The target is a DUF2624 domain-containing protein from Bacillaceae, possibly just one domain of it: MKILTMNIYQQIINQKLKTLTPDDLMKYGKQYDIYVSKQQATNVLKLIRKNKNINIFNPDEKNQLLREIARVTSPEVARKLNQLFIKFTS

The starting binder is a nanobody (VHH) of 122 residues: AVQLQASGGGFVQPGGSLRLSCAASGFIFFLFTIGWFRQAPGKEREFVSAIVWNSDSTRYADSVKGRFTISRDNSKNTVYLQMNSLRAEDTATYYCAARPLLRRRSGKYDYWGQGTQVTVSS

A model of the two together, with the target as the first chain:
């Protein structure tokens, strides 16, 4: 069975992030019971775009990004995002 | 809520063509691989085809390779299965299903739609 490489998945997601707005991020978060303000969503998008080359499958790099997200949102938001990552990668 | 709806089935003579559609809602569509499966009466459900992002990321069961083409329109949250050169053994209920794009292990699809019947008979 063919497994797509992590670089291909990351490229697809990174391309989509180029077009996401803070309102889009708020809407997607709401679908998963993650609630952020527009300013928080703006700050999260800035962090993700600044860190577009991280390997989210490297625990240290992922955890560093999650810590930065927690600082501009909340520990609860970061915890929920980590739970989604585990759900979508397991 | 996550919803997948397969449509476009029908009756067709051997050698004919049908195009199935899978409309998706309630999830972030670009984060999921979409697959087609089928189940004939008295048989287990079997894999038909899957698409991750576009035509460069497609897979087909050996039994349909060269005859079926899967495609994806991310702007419409829809996946299509073009079925050409249909044979009696293609008769089945066809289902579309979704699994997360980042899941590294093969196999399990988490979300399943209602099926659409395809009957190939002279």
């Amino acid at each position: 069975m063919k497994i797509l490489t992590m670089n291909i998945y990351q490229q697809i997601i990174n391309q989509k992030l180029k077009t996401l707005t803070p309102d889009d991020l708020m809407k997607y978060g709401k679908q998963y019971d993650i609630y952020v303000s527009k300013q928080q969503a703006t700050n999260v998008l800035k962090l993700i775009r600044k860190n577009k080359n991280i390997n989210i499958f490297n625990p240290d790099e992922k955890n560093q990004l999650l810590r930065e997200i927690a600082r501009v949102t909340s520990p609860e938001v970061a915890r929920k995002l980590n739970q989604l990552f585990i759900k979508f990668t397991s | 809520a996550v919803q997948l709806q397969a449509s476009g089935g029908g009756f067709v003579q051997p050698g004919g063509s049908l195009r199935l559609s899978c409309a998706a809602s309630g999830f972030i569509f670009f984060l999921f691989t979409i697959g087609w499966f089928r189940q004939a009466p008295g048989k287990e459900r079997e894999f038909v085809s899957a698409i991750v992002w576009n035509s460069d990321s497609t897979r087909y069961a050996d039994s349909v390779k060269g005859r079926f083409t899967i495609s994806r329109d991310n702007s419409k949250n829809t996946v299509y299965l073009q079925m050409n050169s249909l044979r009696a053994e293609d008769t089945a209920t066809y289902y579309c299903a979704a699994r997360p794009l980042l899941r590294r292990r093969s196999g399990k699809y988490d979300y399943w739609g209602q099926g659409t019947q395809v009957t190939v008979s002279s």

The site is mostly helical and rich in aromatic and aliphatic side chains. From the binder's CDR1 loop, Ile28 lies against target Tyr28 and Tyr32, Phe30 against target Lys16 and Tyr28, Leu31 against target Ile13, and Phe32 against target Phe88. CDR2 places Trp53 on target Ile12, while CDR3 residues 100 to 104 meet target Tyr9, Ile13, Phe57, Phe88 and Ser90. Numbering is sequential along each chain and follows no antibody scheme.

All structures and binding effects here come from calculation, and only experiments could confirm them. Each variant is made from the running best, initially the starting binder, and is compared with it.

What does Leu31Ile do in the binder's CDR1?

Result: It gives a predicted loss. Leu31 rests against target Ile13, whereas the variant cannot be placed on the target with confidence. Isoleucine is the same size but branches closer to the backbone, which suggests that shape matters here as well as hydrophobicity.

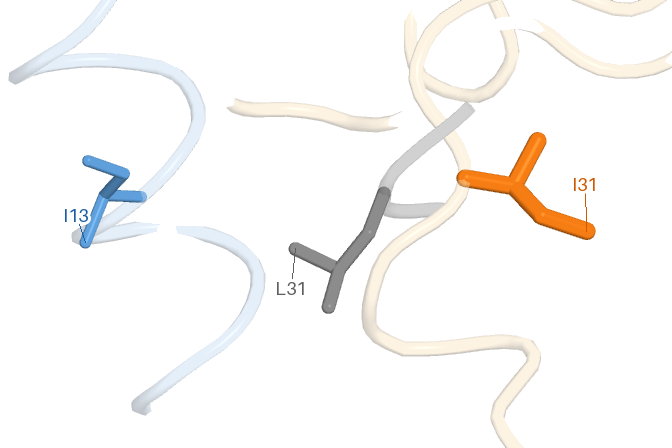
Leu31Ile beside target Ile13, with the old side chain in gray, the new one in orange and the target in blue. These views use one predicted model apiece and draw its polar contacts as dashes; the discussion ignores those that don't recur across predictions.

How does Leu102Tyr, in CDR3, fare?

Result: The calculation strongly disfavors it. Leu102 makes nonpolar contact with target Ile13 and Phe57, and with tyrosine no reliable binding arrangement emerges. A longer, rigid ring tipped with a hydroxyl probably fits poorly in a space that suits leucine.

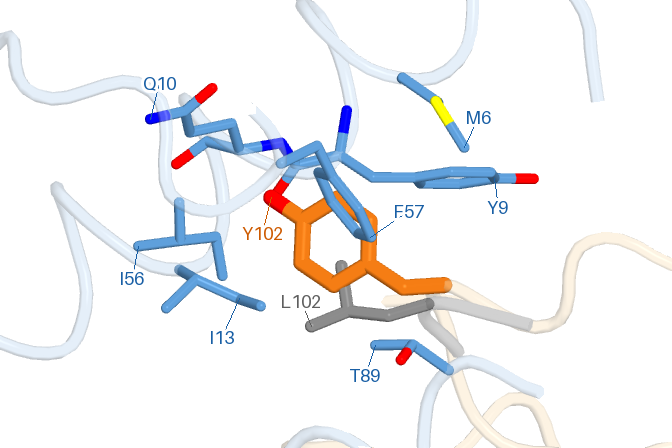
Leu102Tyr among target residues including Tyr9, Gln10, Ile13 and Phe57.

What follows from Pro100Ser, also in CDR3?

Result: A predicted loss follows. The proline ring sits against target Phe88, while the serine variant's placement is uncertain. Serine offers less nonpolar surface and frees the backbone, and either change could be responsible.

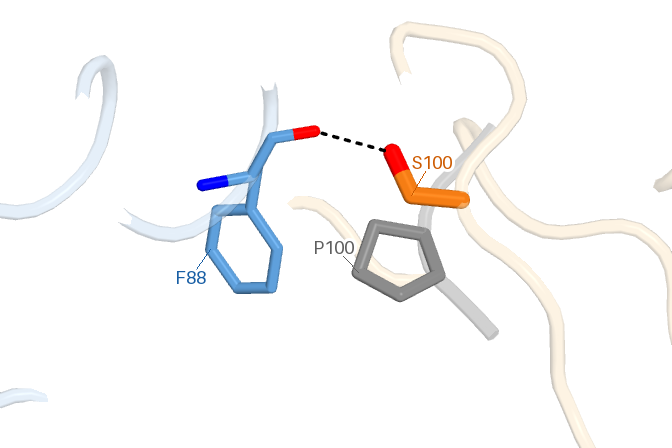
Pro100Ser next to target Phe88.

Does Lys108Arg, farther along CDR3, make a difference?

Result: It is favored by the calculation and is carried forward in the new running best. Neither lysine nor arginine holds a steady contact with the target, and both are positively charged. The contacts do not explain this gain.

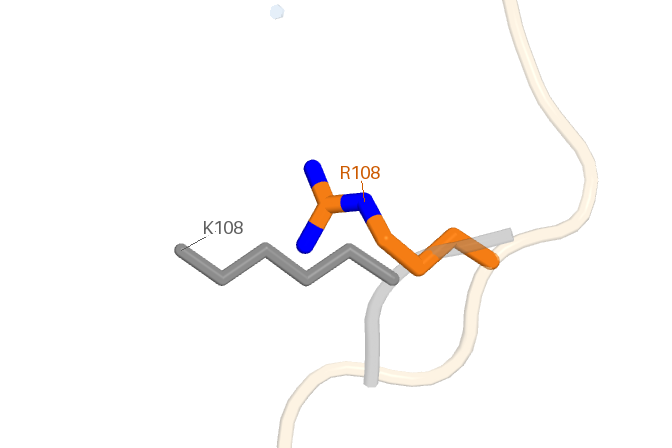
Lys108Arg, with no target residue near enough to be drawn.

What is the effect of Phe30Met in CDR1?

Result: The predicted loss is large. Phe30 lies against target Lys16 and Tyr28, and the methionine variant has no dependable pose. A flat ring can cover both a lysine's hydrocarbon stem and a neighboring aromatic, which a thin, flexible side chain may do less well.

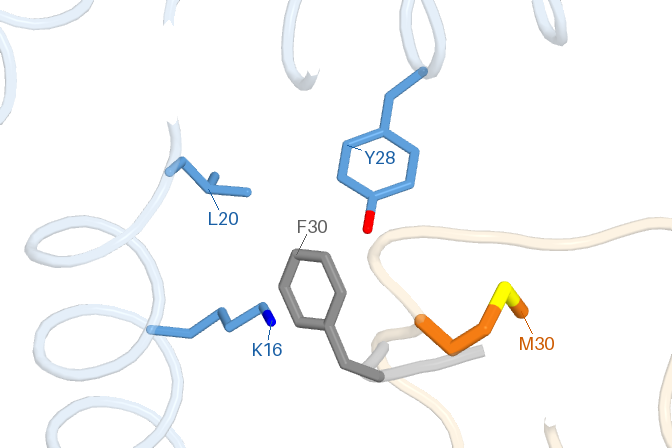
Phe30Met laid onto the earlier design's pose, near target Lys16, Leu20 and Tyr28.

How does the calculation treat Arg103Ala in CDR3?

Result: It is heavily disfavored. Arg103 rests on target Ser90, the end of the chain shown, and hydrogen-bonds to its backbone. With alanine the complex is no longer modelled with confidence, plausibly because a methyl group has neither the reach nor a hydrogen-bond donor.

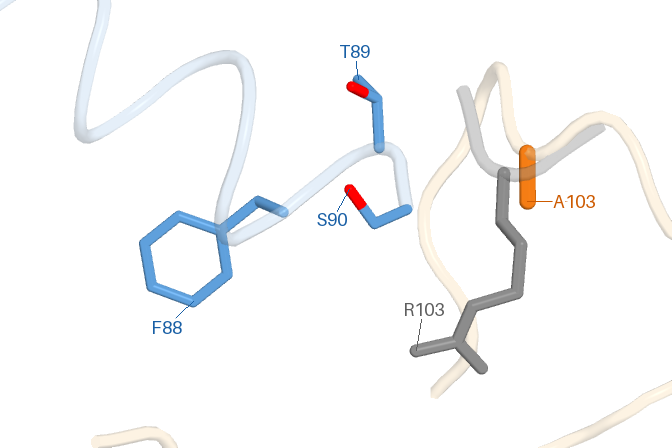
Arg103Ala beside target Phe88, Thr89 and Ser90.

What happens with Val52Lys in CDR2?

Result: There is a large predicted loss. Val52 only grazes target Tyr9 and Ile12, yet lysine leaves the binder without a convincing pose. A long, charged side chain may be hard to accommodate beside this nonpolar patch, so even a light contact can restrict the choice of residue.

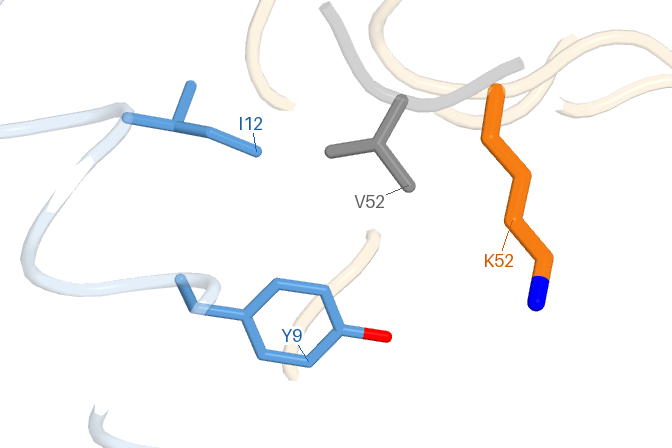
Val52Lys near target Tyr9 and Ile12.

How does Leu102Tyr fare now that the binder carries Arg108?

Result: It is again strongly disfavored. Leucine's contacts with target Ile13 and Phe57 give way to an uncertain placement. The same outcome in two backgrounds points to a local problem with fitting tyrosine here.

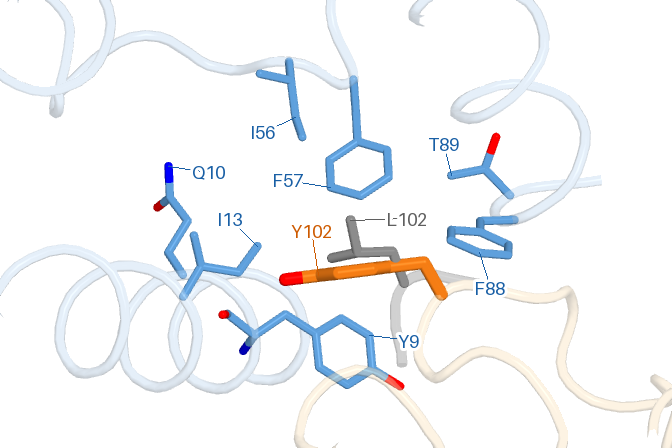
Leu102Tyr with surrounding target residues including Tyr9, Ile13, Phe57 and Phe88.

What comes of Phe30Leu + Leu102Pro, in CDR1 and CDR3?

Result: The pair brings a large predicted loss. In the running best, Phe30 meets target Lys16 and Tyr28, and Leu102 meets target Ile13 and Phe57; the variant cannot be reliably positioned. One replacement removes an aromatic face, while the other shortens a side chain and constrains the loop. Their shares of the loss cannot be separated.

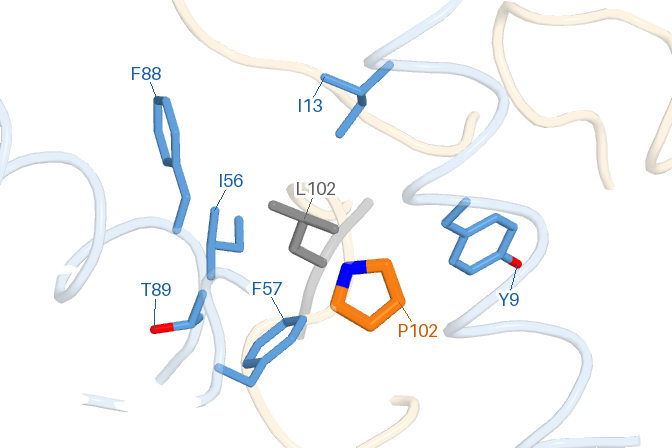
Leu102Pro laid onto the earlier design's pose, near target residues including Tyr9, Ile13 and Phe57.

Where does Arg103Ser, in CDR3, stand against the running best?

Result: It is disfavored by the calculation. Like arginine, serine hydrogen-bonds to the backbone of target Ser90, but it no longer packs against that residue. The variant adds backbone-to-backbone hydrogen bonds from Ser103 to target Phe88 and from binder Arg104 to target Thr89, and binder Arg105 settles on target Ser90. Added contacts thus need not mean a better design. The retained hydrogen bond may explain why serine costs less than alanine.

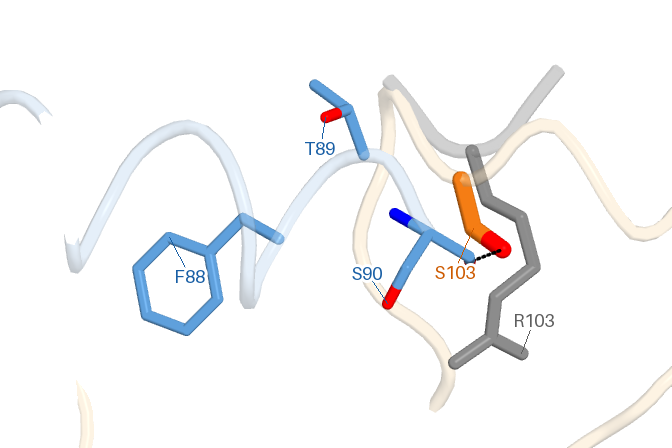
Arg103Ser alongside target Phe88, Thr89 and Ser90.

What does Pro100Ser do with Arg108 present in the binder?

Result: This time the predicted loss is large. Proline's contact with target Phe88 is again exchanged for an unsettled pose, supporting a role for its ring or its stiffness. The contacts do not show why the penalty is greater here.

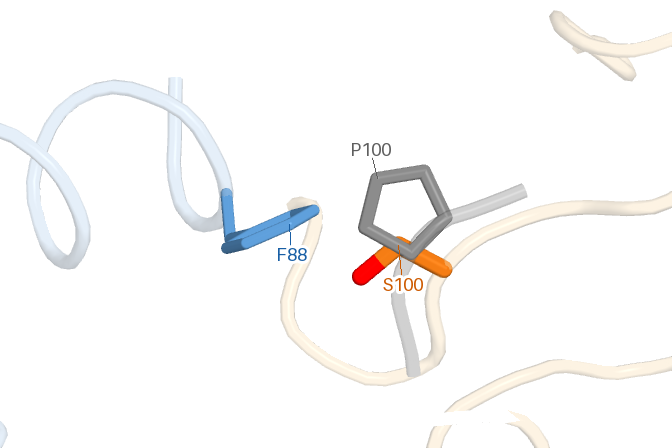
Pro100Ser and the nearby target Phe88.

How do the replacements Pro100Ser + Arg103Ser behave together?

Result: The calculation disfavors them by a wide margin. The running best has Pro100 on target Phe88 and Arg103 on target Ser90, whereas the double variant has no trustworthy pose. Each replacement is disfavored alone, and there is no sign that one compensates for the other.

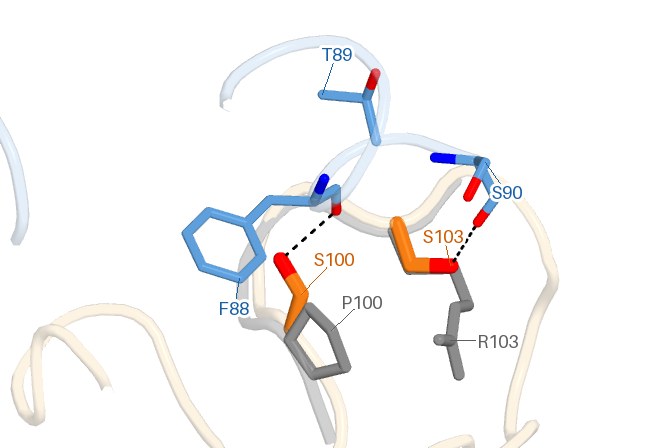
Pro100Ser + Arg103Ser near target Phe88, Thr89 and Ser90.

What is the outcome of Thr33Gln + Asn54Ala, in CDR1 and CDR2?

Result: It is a predicted gain, and both replacements join the running best. Position 33 has no lasting target contact before or after, while Ala54 brushes target Ile12 where asparagine had no steady partner. Elsewhere, binder Phe30 gains contact with target Ile13 and Leu17, binder Leu102 gains target Gln10, and binder Trp53 loses its packing on target Ile12. This suggests a small reseating of the binder, though neither replacement can be credited alone.

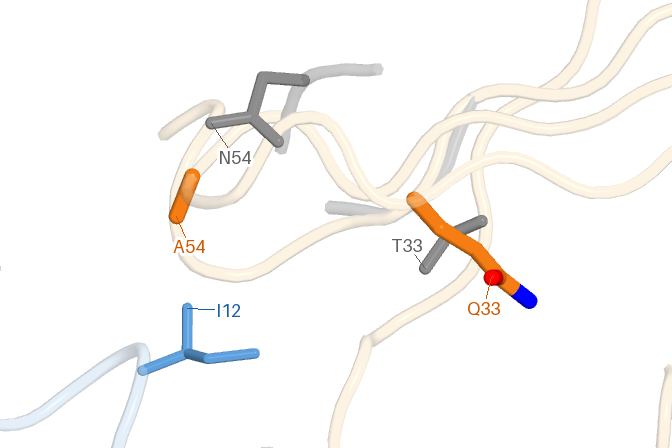
Thr33Gln + Asn54Ala with target Ile12, the old binder laid onto the new pose.

What does Ser57Ile do in the binder's CDR2?

Result: The calculation favors it, and this variant becomes the running best. Serine has no consistent contact with the target, but isoleucine lightly touches target Ile8, Tyr9 and Ile12. A larger nonpolar side chain probably helps cover the edge of this hydrophobic helical surface.

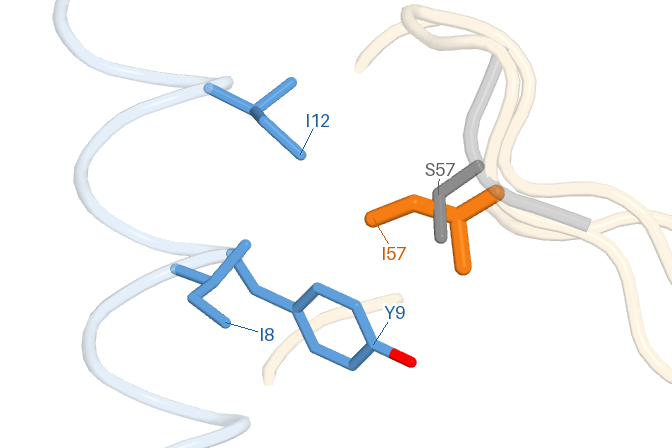
Ser57Ile beside target Ile8, Tyr9 and Ile12.

How does Ala54Gly, in the same loop, compare?

Result: It produces a predicted loss. Alanine's light touch on target Ile12 disappears along with its methyl group. That small nonpolar contact may be useful, or glycine may make the loop too flexible.

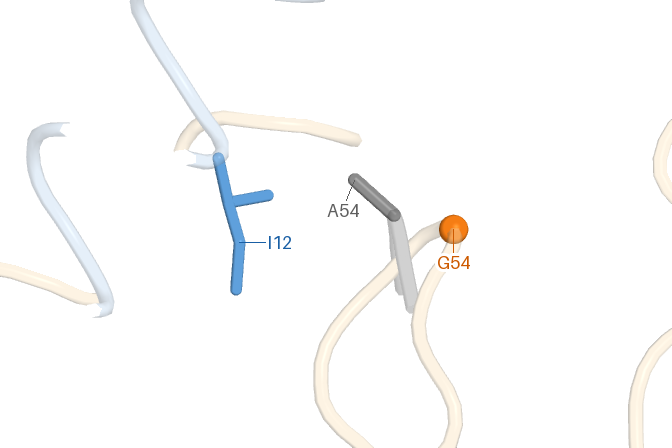
Ala54Gly next to target Ile12.

Does Ser106Pro, in CDR3, make a difference?

Result: Predicted binding is essentially unchanged, and the running best keeps serine. Neither residue steadily engages the target. Binder Arg104 loses a contact with target Met6 at no evident net cost, and the loop appears to tolerate proline here.

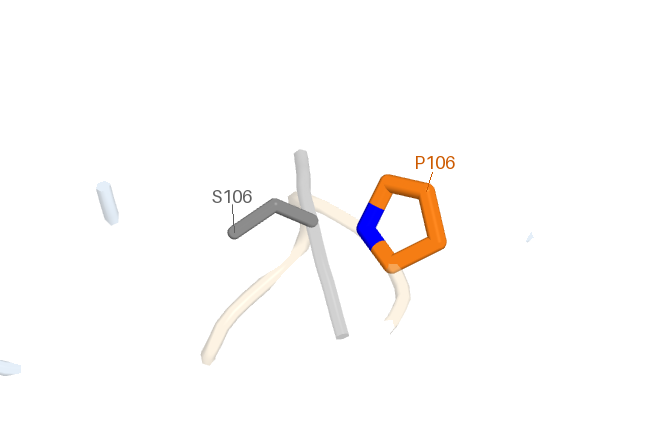
Ser106Pro, with no target residue close enough to appear.

What follows from Ala54Phe + Leu102Tyr, in CDR2 and CDR3?

Result: The predicted loss is large. Beforehand, Ala54 skims target Ile12 and Leu102 lies against target Tyr9, Gln10 and Ile13; afterward, the binder's position is in doubt. Leu102Tyr is strongly disfavored alone in earlier backgrounds and could account for this, so the effect of Ala54Phe remains unknown.

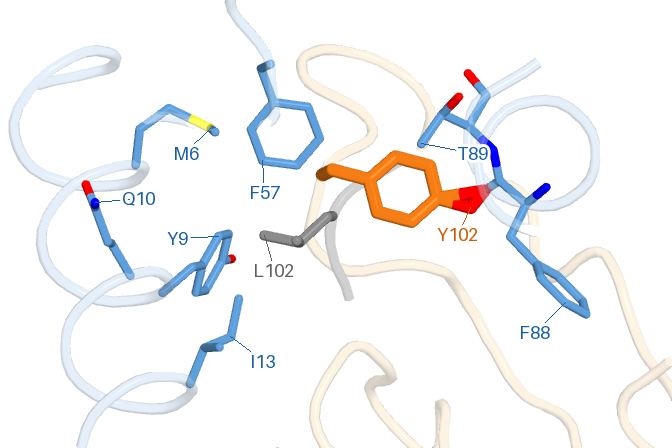
Leu102Tyr amid target residues including Tyr9, Gln10, Ile13 and Phe57.

How does Arg103Leu fare in CDR3?

Result: It is strongly disfavored by the calculation. In the running best, Arg103 hydrogen-bonds to the backbones of target Lys87 and Ser90, rests against Ser90, and pairs its own backbone with that of target Phe88. The leucine variant yields no reliable pose. Since leucine and alanine both cost more than serine, hydrogen bonding seems to matter more here than nonpolar bulk.

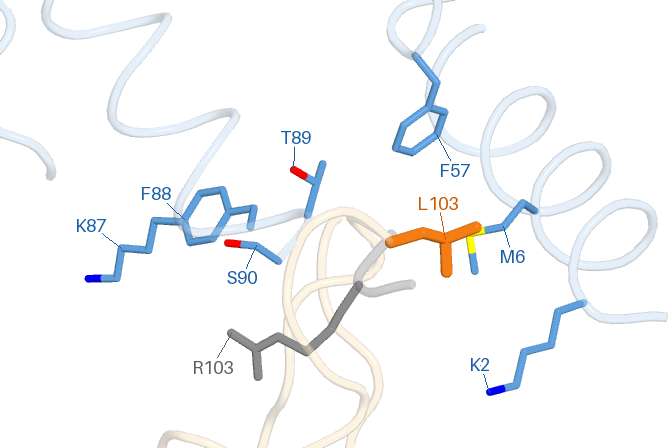
Arg103Leu laid onto the earlier design's pose, with target residues including Lys87, Phe88, Thr89 and Ser90.

What is the effect of Phe27Tyr in CDR1?

Result: The variant shows a predicted loss. Both rings make only glancing contact with target Gln31 and Tyr32, so the contacts leave the cost of the added hydroxyl unexplained.

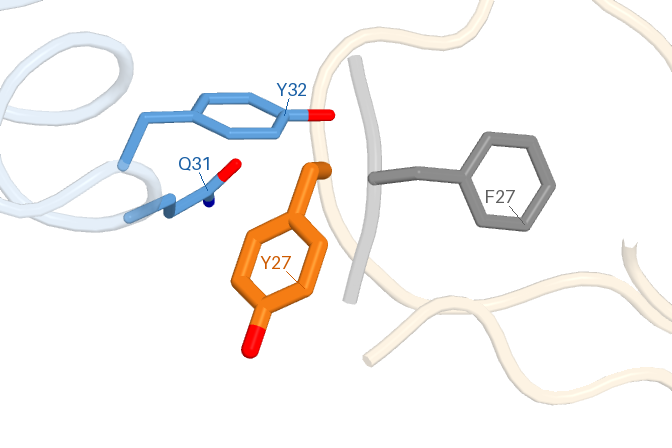
Phe27Tyr near target Gln31 and Tyr32.

The best design overall carries Thr33Gln + Asn54Ala + Ser57Ile + Lys108Arg. It shows a large predicted gain over the starting binder, and its interface is modelled with confidence.

Its sequence is: AVQLQASGGGFVQPGGSLRLSCAASGFIFFLFQIGWFRQAPGKEREFVSAIVWASDITRYADSVKGRFTISRDNSKNTVYLQMNSLRAEDTATYYCAARPLLRRRSGRYDYWGQGTQVTVSS

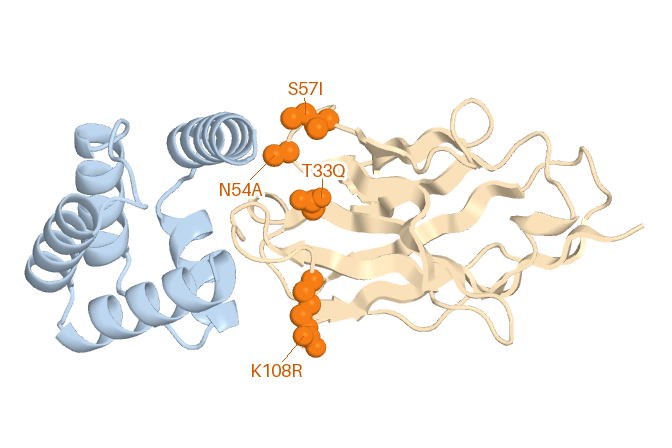
The whole final complex, with the target in pale blue, the binder in pale orange and the side chains that differ from the start as orange spheres.

Against this target, the predictions favor a closely shaped hydrophobic surface with hydrogen bonds at one edge. In CDR1 they favor an aromatic Phe30, which spans target Ile13, Lys16, Leu17, Leu20 and Tyr28, and the leucine shape at position 31, against target Ile13 and Phe88. In CDR3 they favor Pro100 on target Phe88, Leu102 on target Tyr9, Gln10 and Ile13, and a long hydrogen-bond donor, Arg103, reaching the target backbone at Lys87 and Ser90. Binder Ile28, Phe32, Ser55, Leu101 and Arg104 also contribute contacts, but no variant tests them.

Around target Ile8, Tyr9 and Ile12, the predictions favor nonpolar CDR2 side chains: Val52, Ala54 and Ile57. Binder Arg108 is favored for reasons the contacts do not reveal, and binder Gln33 is supported only together with Ala54.

The replacements to avoid, by these predictions, are those that reshape the hydrophobic contacts (methionine at binder position 30, isoleucine at 31, serine at 100, tyrosine at 102), along with tyrosine at 27, lysine at 52 and glycine at 54. At position 103, serine falls short of arginine, and the side chains unable to hydrogen-bond, alanine and leucine, cost the most.